User: I have two sequences and want to learn what makes a nanobody suit this target. The target is a RusA family crossover junction endodeoxyribonuclease from Betaproteobacteria, possibly just one domain of it.
Target sequence: MILLPYPVSANRYWRTFRNRTVRSAEATKYRKEAQLAFLLAGSKKIDGPVRVAIKFHPRANKDGGASKSRLDIDNVIKVTLDALNGLAYDDDKQVVAVSAELSTPIPCGGLTVTMEAA
Starting nanobody: EVQLVESGGGLVQPGGSLRLSCAASGRTSSIYSMGWFRQAPGQEREFVALINLRRGETDYSDSAKGRFTISRDNAKNTVYLQMNSLKPEDTGVYFCAAQEWYYGIKIYWGQGTQVTVSS

Predicted starting complex, target first:
């Protein structure tokens, strides 16, 4: 189980350079944090097909309920899979199944990610 | 905020032993995992060992397996790294890291403690 910070929105994660999509400085920083989290989770790279499960923790309101101001789940999937590319697997094409669901809010939000060989 | 303070580093001959300590203070109730990383001169910081504070599970790098043991004292918010059969390639600055899960899933670092293994 890998614990990641609240994801960078796709609008800020990628930018266009010479008609190519590249990672932003914010994305590069997020990926460095993901590397450390991957190691601290005791996770190992998977060489074959991978199933990925994502729990998206919204930011908590003062009353502990989930903030309505949150990223769309498809945005979260896209950023999360990219952040783990080159860590949990060498190529996104190894991901043969992905699920994502809202989970319990936490003050600053975040992600819980689990992976298994398919 | 979480603060981490390492201690126990030093100079030791090959085959010797050291025990590193990492004392956590501040908002320690949300710490999920603690671990040790090391950095040799001219190299990147590398993973050594971890302990999951919720489940008690441990894991080690290939170079640490069989020689190093990570343990904890929850009453003191302290983790230890017992390093046996030390080799010159274990030389480096050893950093404690802690990941919290509640306030934003942040990683905190200690200042590091020097371990030198030389004949």
């Amino acid at each position: 189980m890998i614990l990641l910070p609240y994801p960078v929105s796709a609008n800020r994660y990628w930018r266009t350079f010479r008609n190519r999509t590249v990672r932003s400085a914010e994305a590069t920083k997020y990926r460095k944090e993901a590397q450390l989290a991957f190691l601290l989770a005791g996770s190992k790279k998977i060489d074959g097909p991978v199933r990925v499960a994502i729990k998206f923790h919204p930011r908590a309101n003062k009353d502990g309920g989930a903030s309505k101001s949150r990223l769309d789940i498809d945005n979260v999937i896209k950023v999360t899979l990219d952040a783990l590319n080159g860590l949990a697997y060498d190529d996104d094409k190894q991901v043969v199944a992905v699920s994502a669901e809202l989970s319990t809010p936490i003050p600053c939000g975040g992600l819980t990610v689990t992976m298994e060989a398919a | 905020e979480v603060q981490l303070v390492e201690s126990g580093g030093g100079l030791v001959q090959p085959g010797g032993s050291l025990r590193l300590s990492c004392a956590a203070s501040g908002r320690t109730s949300s710490i999920y995992s603690m671990g040790w990383f090391r950095q040799a001169p001219g190299q990147e910081r590398e993973f050594v060992a971890l302990i999951n504070l919720r489940r008690g599970e441990t894991d080690y790098s290939d170079s640490a397996k069989g020689r190093f043991t990570i343990s904890r004292d929850n009453a003191k918010n302290t983790v230890y790294l017992q390093m046996n059969s030390l080799k010159p390639e274990d030389t480096g600055v050893y950093f404690c890291a802690a990941q919290e899960w509640y306030y934003g899933i942040k990683i905190y670092w200690g200042q590091g403690t020097q371990v030198t293994v030389s004949s």
How does the starting design sit?

Model: RusA enzymes cut Holliday junctions, the four-way DNA intermediates of recombination. Nothing here is measured: the structures are modelled, and every verdict on binding is a calculation, drawn from how a structure prediction model rated the interface. Residues are numbered straight along each chain.

In the starting model, the nanobody's CDR3 does much of the work. I105 rests against the target's L3, L4, I106 and G110, Q99 packs against L3 and its side chain hydrogen-bonds to that residue's backbone, and Y102 and Y103 lie against the loop at I106 and P107. I107 reaches the target helix at L36 and L40, joined by framework residues F37, F47 and W109. In CDR1, Y32 covers M1 and L3, while the S33 side chain hydrogen-bonds to the backbone of L40. In CDR2, L50 sits against L40 and G42, and D59 forms a salt bridge with K44. The surface is mostly greasy, with one clear charged contact.

User: Start with CDR1. What does Y32W/G35I do?

Model: This variant comes out far behind in the prediction, so the starting design remains the working design. Before the change, Y32 lies against M1 and L3, and G35 only grazes L40. Afterwards the model settles on no placement it trusts, so there are no new contacts to read. Both replacements add bulk, which may be more than this part of the interface can hold, but the pair can't be separated.

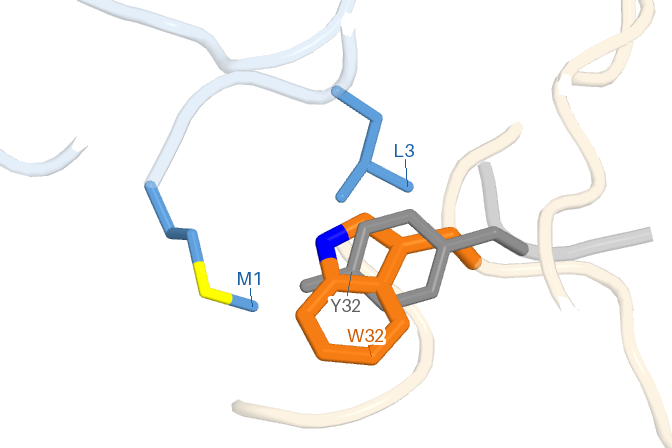
Close-up of Y32W with target residues M1 and L3; the old side chain is gray, the new one orange and the target blue. Only one of the repeated predictions is pictured each time, with dashes for its possible hydrogen bonds; a bond that most other predictions lack is treated as absent in the text.

User: And four replacements in CDR3, Q99I/Y102I/I105M/I107E?

Model: Far behind again, and the working design stands. Q99 gives up a side chain that hydrogen-bonds to the backbone of L3, Y102 an aromatic ring against I106 and P107, I105 a branched side chain among L3, L4, I106 and G110, and I107 a greasy contact with L36 and L40. No reliable pose emerges. A likely contributor is I107E, which would put a negative charge where the partners are leucines, though four simultaneous changes leave the blame shared.

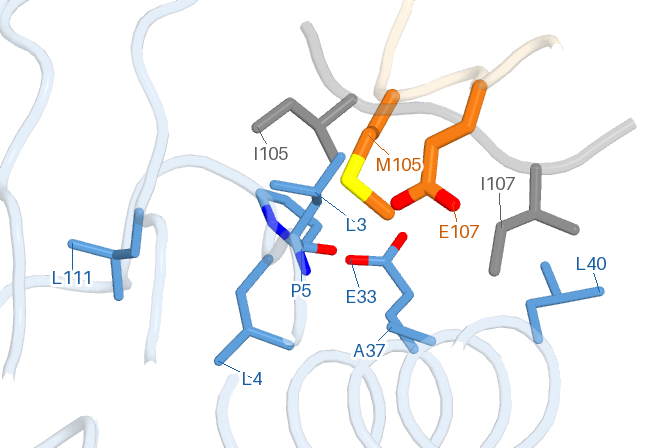
Close-up of I105M and I107E, with target residues L3, L4, P5, E33, A37, L40 and L111.

User: Staying in CDR3, how about Y103W/I105V?

Model: This variant comes out ahead in the prediction and becomes the working design, now carrying W103 and V105. W103 keeps the contact with P107 that Y103 had. V105 still rests against L3 and L4, but trades I106 and G110 for P5. Nearby, W101 now lies against L3 and H57, while A97 loses L40. The slimmer valine may let the loop settle differently and bring W101 into play; the two replacements aren't tested apart.

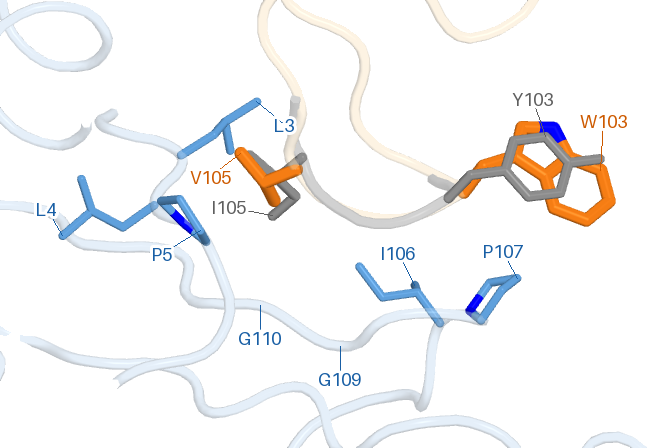
Close-up of I105V and Y103W, with target residues L3, L4, P5, I106, P107, G109 and G110.

User: Next to those sits Y102, against I106 and P107, and G104, which brushes C108 and G109. What about Y102G/G104A?

Model: Ahead again, so G102 and A104 join the working design. On paper Y102G is a sacrifice, since the glycine only skims I106 and P107. In return, A104 packs against C108, and the backbone of W103 gains a hydrogen bond with the backbone of C108. Perhaps losing the large side chain at 102 lets the loop come in closer, but the gain belongs to the pair.

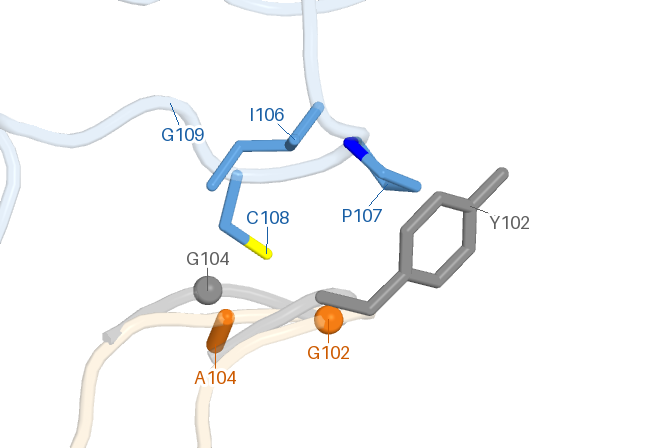
Close-up of Y102G and G104A, with target residues I106, P107, C108 and G109.

User: Does Y32E/G35P/L50F/W101Y build on that?

Model: No, it falls far behind in the prediction, and the working design is kept. The residues replaced are Y32 on M1 and L3, G35 beside L40, L50 on L40, and W101 on L3 and H57. The model finds no dependable arrangement for the new set. Y32E swaps an aromatic ring for a charge next to greasy M1 and L3, a plausible part of the trouble, but not one this variant can isolate.

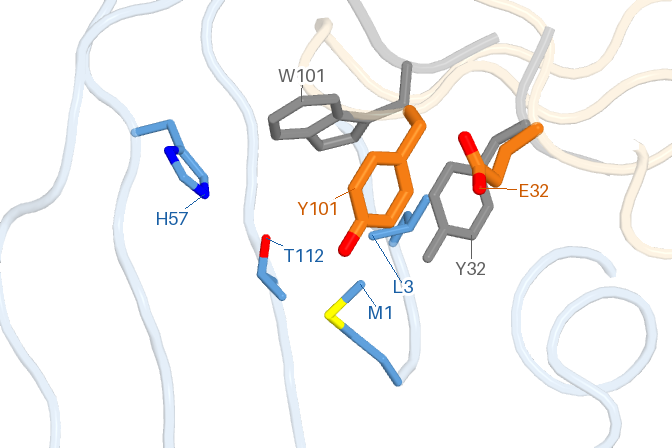
Close-up of W101Y and Y32E, the variant laid onto the earlier design's pose, with target residues M1, L3, H57 and T112.

User: Then S33F/G35L/D59Y/V105F, which spans all three CDRs?

Model: It comes out far behind, and nothing is carried forward. In the working design S33 and G35 both lightly touch L40, D59 pairs with K44, and V105 fits against L3, L4 and P5. With the replacements, no trustworthy pose remains. D59Y removes the negative charge that answers K44, and the other three add size; either could hurt, and the variant doesn't say which does.

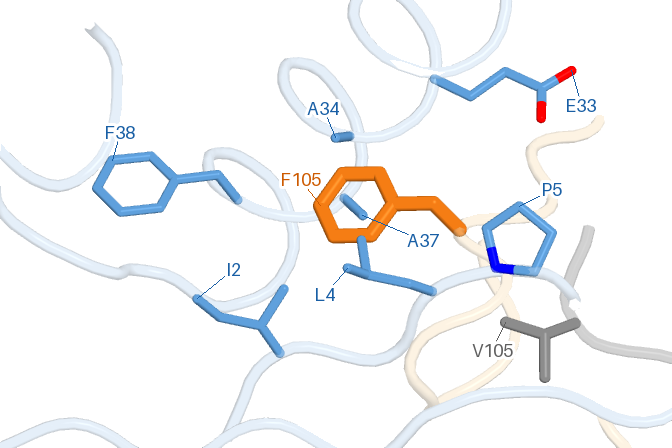
Close-up of V105F, the variant laid onto the earlier design's pose, with target residues I2, L4, P5, E33, A34, A37 and F38.

User: What if the charge at 59 is reversed, in S33I/D59R/W101S/V105Y?

Model: That is also far behind, though here the model does give a readable pose. I33 still only grazes L40. R59 loses the salt bridge with K44 and instead packs against G42, its side chain hydrogen-bonding to that residue's backbone. S101 drops H57 and just brushes L3. Y105 reaches widely, to L3, L4, H57, I106, G110 and L111, with a hydrogen bond to H57. Elsewhere F47 leaves L39 and Q99 no longer packs against L3. A positive residue facing K44 is a reasonable suspect, and Y105's many contacts don't make up the difference.

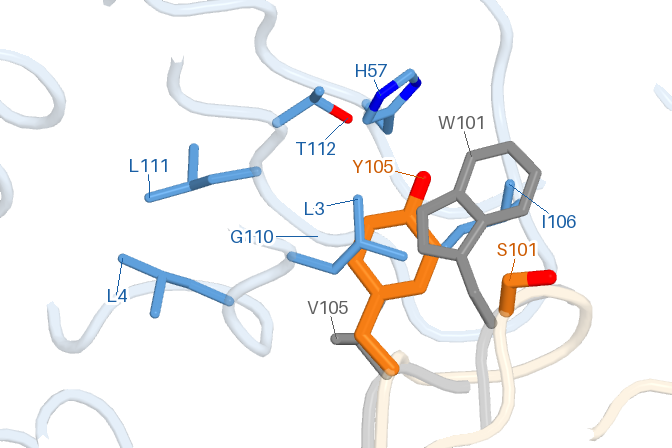
Close-up of V105Y and W101S, with target residues L3, L4, H57, I106, G110, L111 and T112.

User: Now a smaller set: E57R/W103Y. E57 has no steady contact with the target, so is there something to win?

Model: The prediction calls it level with the working design, which therefore stays unchanged. R57 does find partners: it packs against G42, and its side chain hydrogen-bonds to the backbone of A41 and G42. Y103 matches W103 contact for contact, resting on P107 and C108 and keeping the backbone hydrogen bond with C108. Tyrosine and tryptophan seem interchangeable here, as both are large aromatics. Why R57's added contacts bring no gain, the model doesn't show.

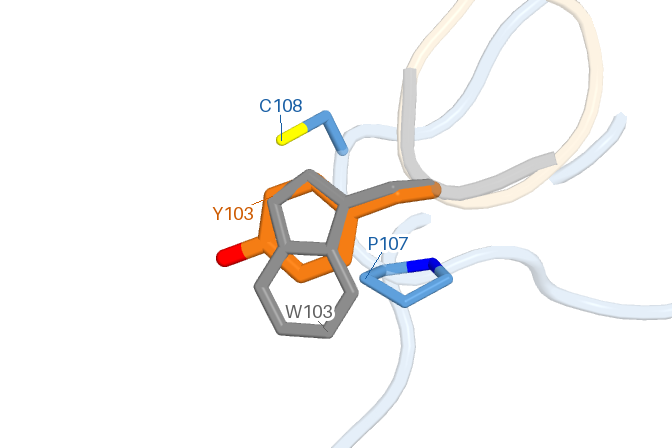
Close-up of W103Y, with target residues P107 and C108.

User: Y32F/D59S/G102E/A104F changes Y32 only by a hydroxyl. How does that one fare?

Model: Far behind, so the working design holds. Y32 sits on M1 and L3, D59 pairs with K44, G102 skims I106 and P107, and A104 packs against C108; after the changes, the model can't place the binder with any confidence. D59S takes away the charge opposite K44, which may well cost something. Y32F is the mildest change, but in this company it can't be judged.

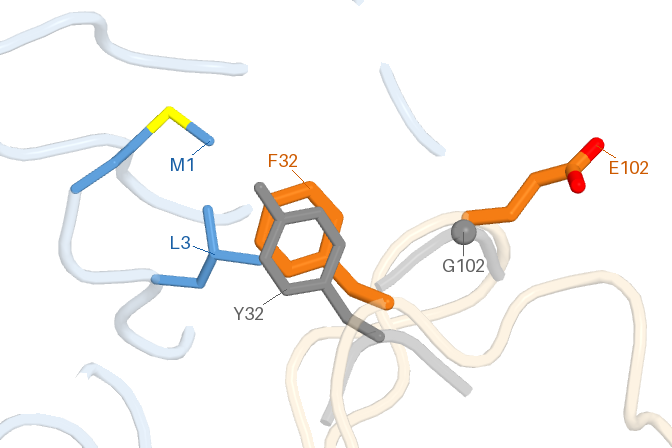
Close-up of Y32F and G102E, with target residues M1 and L3.

User: And a rework of four neighbours in CDR3, W101Y/G102L/W103Y/A104G?

Model: It drops far behind in the prediction. Y101 keeps L3 and turns its contact with H57 into a hydrogen bond. L102 skims I106 and P107 just as G102 did. Y103 retains the backbone hydrogen bond with C108 but no longer packs against P107 and C108, and G104 merely brushes C108, along with I106 and G109. The loop's greasy grip around C108 has thinned, which fits the result. W103Y looked harmless beside E57R, so the surroundings of Y103 probably matter. The working design doesn't change.

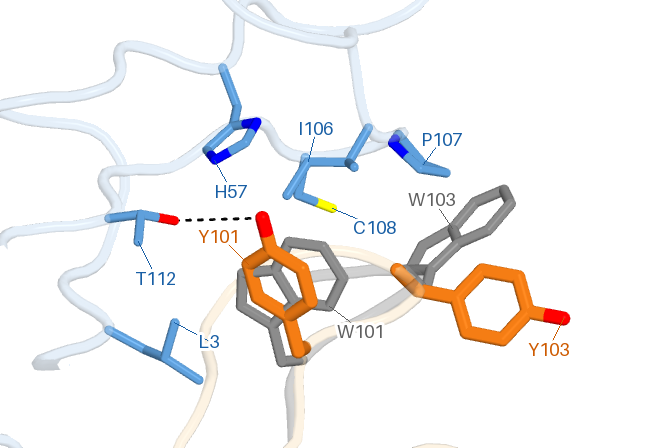
Close-up of W101Y and W103Y, with target residues L3, H57, I106, P107, C108 and T112.

User: G102S/V105I looks gentle. Does it help?

Model: No, it comes out far behind, and the working design remains. Judged by contacts alone, this is a surprise. S102 skims I106 and P107 as before, I105 keeps L3, L4 and P5 while adding I106 and G110, and the S33 side chain regains a hydrogen bond to the backbone of L40. Nothing visible is lost, so the contacts don't explain the drop.

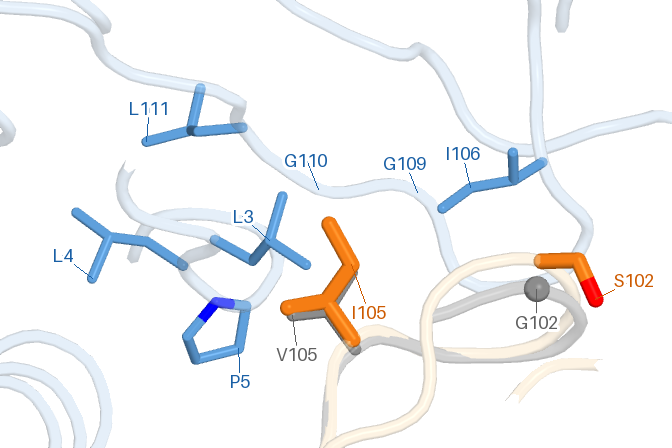
Close-up of V105I and G102S, with target residues L3, L4, P5, I106, G109, G110 and L111.

User: What about G35S/A104R?

Model: Far behind once more, with no change to the working design. G35 lies close to L40 and A104 packs against C108, but the model has no firm placement for S35 or R104. Arginine is long and charged where a small, greasy alanine had been, which may be the larger disturbance; G35S could contribute too.

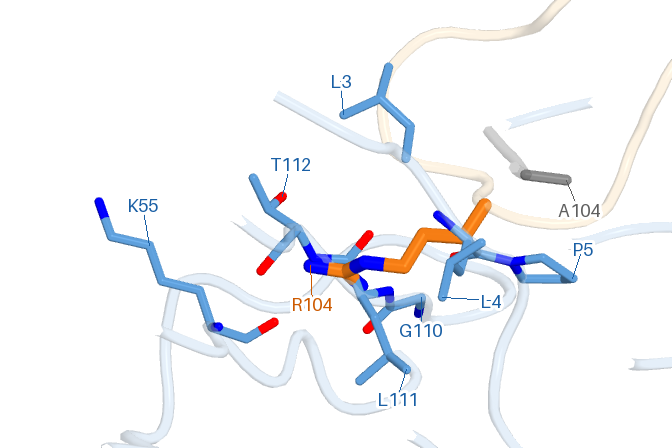
Close-up of A104R, the variant laid onto the earlier design's pose, with target residues L3, L4, P5, K55, G110, L111 and T112.

User: L40 is greasy, so would aromatics nearby pay off, as in S33F/G35F?

Model: The prediction puts this variant far behind, and the working design carries on. S33 and G35 each make only light contact with L40, which might look like room to fill. Yet with two phenylalanines there, no credible pose comes back. The likeliest reading is that two large rings are too much for a spot occupied by serine and glycine.

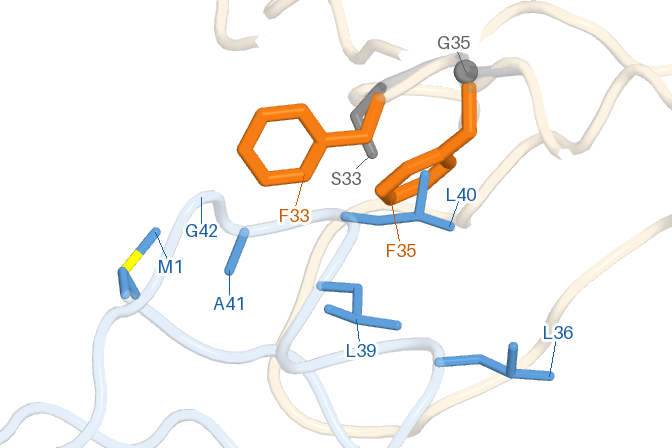
Close-up of S33F and G35F, the variant laid onto the earlier design's pose, with target residues M1, L36, L39, L40, A41 and G42.

User: Next is L50R/R55D/W101F/W103Y, which puts an arginine where a leucine meets L40.

Model: This one comes out ahead and is the new working design, with R50, D55, F101 and Y103. L50 rested on L40 alone; R50 packs against L40, A41 and G42, and its side chain hydrogen-bonds to the backbone of L40 and A41. F101 keeps W101's contacts with L3 and H57, Y103 keeps those of W103, and D59 now also lies against G42. D55, like R55, has no steady contact. Arginine's length and polarity could explain its wider hold, but the gain belongs to all four together.

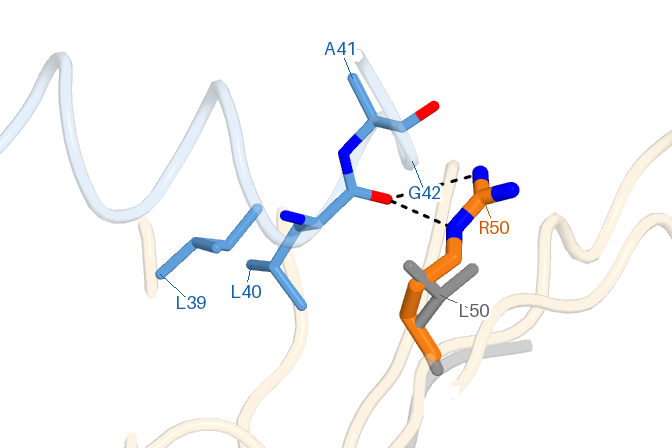
Close-up of L50R, with target residues L39, L40, A41 and G42.

User: So what happens with R50L/Y103D?

Model: It comes out behind, by a clear margin but not a collapse, and the working design is kept. L50 is back to L40 alone, without the hydrogen bonds to L40 and A41, and D59 loses G42. D103 keeps P107 and the backbone hydrogen bond with C108, but not the packing against C108. Both sites give something up: a polar reach at 50, and an aromatic ring at 103 replaced by a charge. The shortfall can't be divided between them.

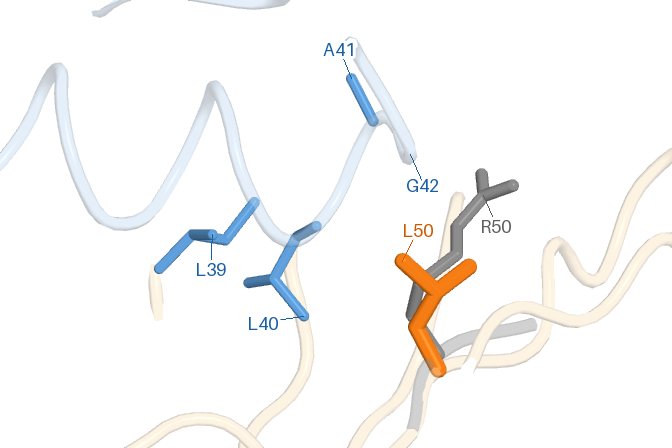
Close-up of R50L, with target residues L39, L40, A41 and G42.

User: And R50L/R54I, where R54 has no steady contact to begin with?

Model: Far behind, so R50 and R54 both stay. The binder shifts to a different pose: L50 now rests on M1 rather than L40, and I54 packs against H57, T104 and I106. Losing R50's hydrogen bonds may loosen the original placement, and a new greasy residue at 54 may favor another; the variant can't tell these apart.

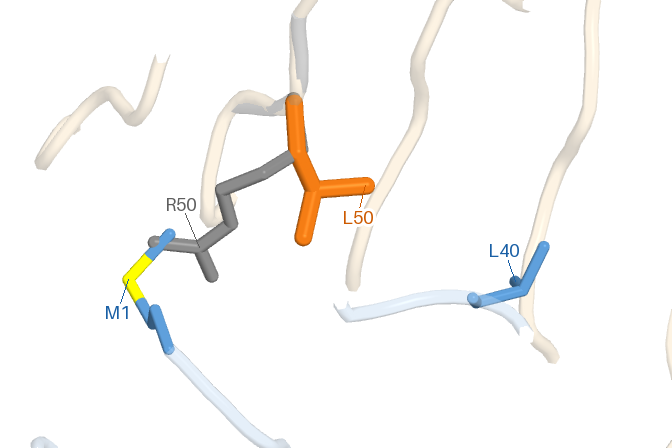
Close-up of R50L, the old binder laid onto the new pose, with target residues M1 and L40.

User: Back to CDR3 with F101Y/Y103L.

Model: This variant lands far behind in the prediction, and the working design stays put. Y101 keeps L3 but swaps H57 for M1. L103 only brushes I106 and P107, and its backbone hydrogen bond with C108 is gone. Y32 also comes away from M1, and Q99 no longer packs against L3, while the S33 side chain gains a hydrogen bond to the backbone of L40. Leucine is greasy but not aromatic, which may be why it is a poor stand-in at 103, though F101Y shares the blame.

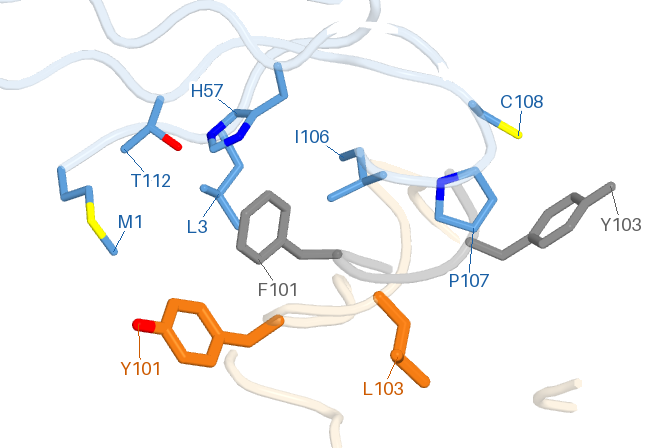
Close-up of F101Y and Y103L, with target residues M1, L3, H57, I106, P107, C108 and T112.

User: How does D59N/Y103V do?

Model: It comes out behind, plainly rather than drastically, and isn't adopted. N59 still packs against G42, but without a charge it has no salt bridge with K44. V103 keeps P107 and the backbone hydrogen bond with C108, yet loses the packing against C108. S33 again picks up its hydrogen bond to the backbone of L40, which doesn't offset the rest. A lost charge and a lost ring both fit the result.

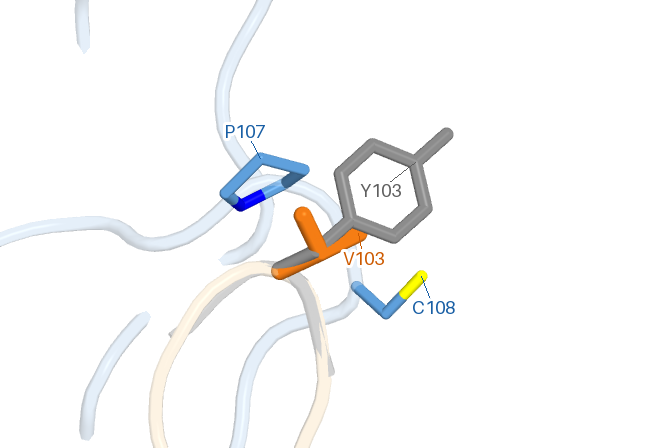
Close-up of Y103V, with target residues P107 and C108.

User: Which design is best overall, then?

Model: The one formed by L50R/R55D/W101F/W103Y, which stays the working design to the end. It comes out far ahead of the starting design in the prediction, with a confidently modelled interface. Against the start it carries L50R, R55D, W101F, Y102G, G104A and I105V; position 103 has returned to its original tyrosine.
Final design: EVQLVESGGGLVQPGGSLRLSCAASGRTSSIYSMGWFRQAPGQEREFVARINLRDGETDYSDSAKGRFTISRDNAKNTVYLQMNSLKPEDTGVYFCAAQEFGYAVKIYWGQGTQVTVSS
Whether it binds in reality is unknown.

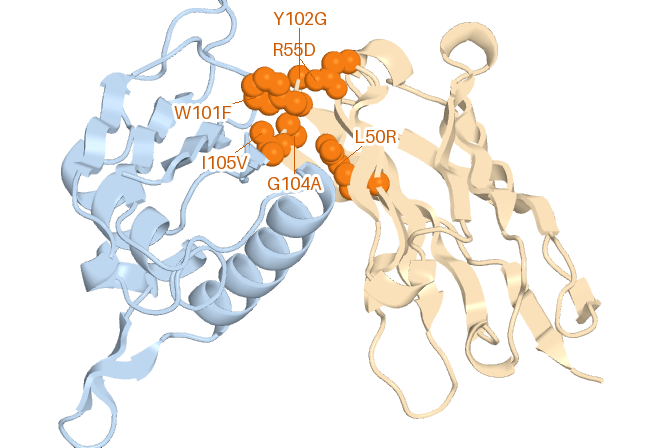
The whole final complex, with the target in pale blue, the binder in pale orange, and the side chains that differ from the start as orange spheres.

User: What does this target want from a binder?

Model: The predictions favor a greasy CDR3 with a polar hold at each side. At 105, valine against L3, L4 and P5 is the best found; isoleucine, phenylalanine and tyrosine all fall behind in its place, always alongside other changes. At 103, keep a large aromatic on P107 and C108: tyrosine and tryptophan look equivalent, while aspartate, leucine and valine sit in variants that lose ground. At 101, phenylalanine or tryptophan covers L3 and H57, whereas tyrosine and serine appear only in losing sets. Glycine at 102 and alanine at 104 suit the tight turn by C108, and larger or charged residues there fare badly in company.

In CDR2, the predictions favor arginine at 50, reaching the backbone of L40 and A41, and aspartate at 59 facing K44. Every replacement of D59 sits in a losing variant, though never alone. In CDR1, Y32 on M1 and L3 is best left as it is, and S33 and G35 are best kept small beside L40. I107, against L36 and L40, should probably stay greasy, and Q99 keeps its hydrogen bond to L3, though each was changed only once, in the same crowded variant.

What to avoid is bulk near L40, charge in the greasy patches, and a positive residue facing K44. Nor should contacts simply be counted: E57R and V105I both gain some without coming out ahead. Since nearly every lesson comes from combined replacements, single changes are the natural next test.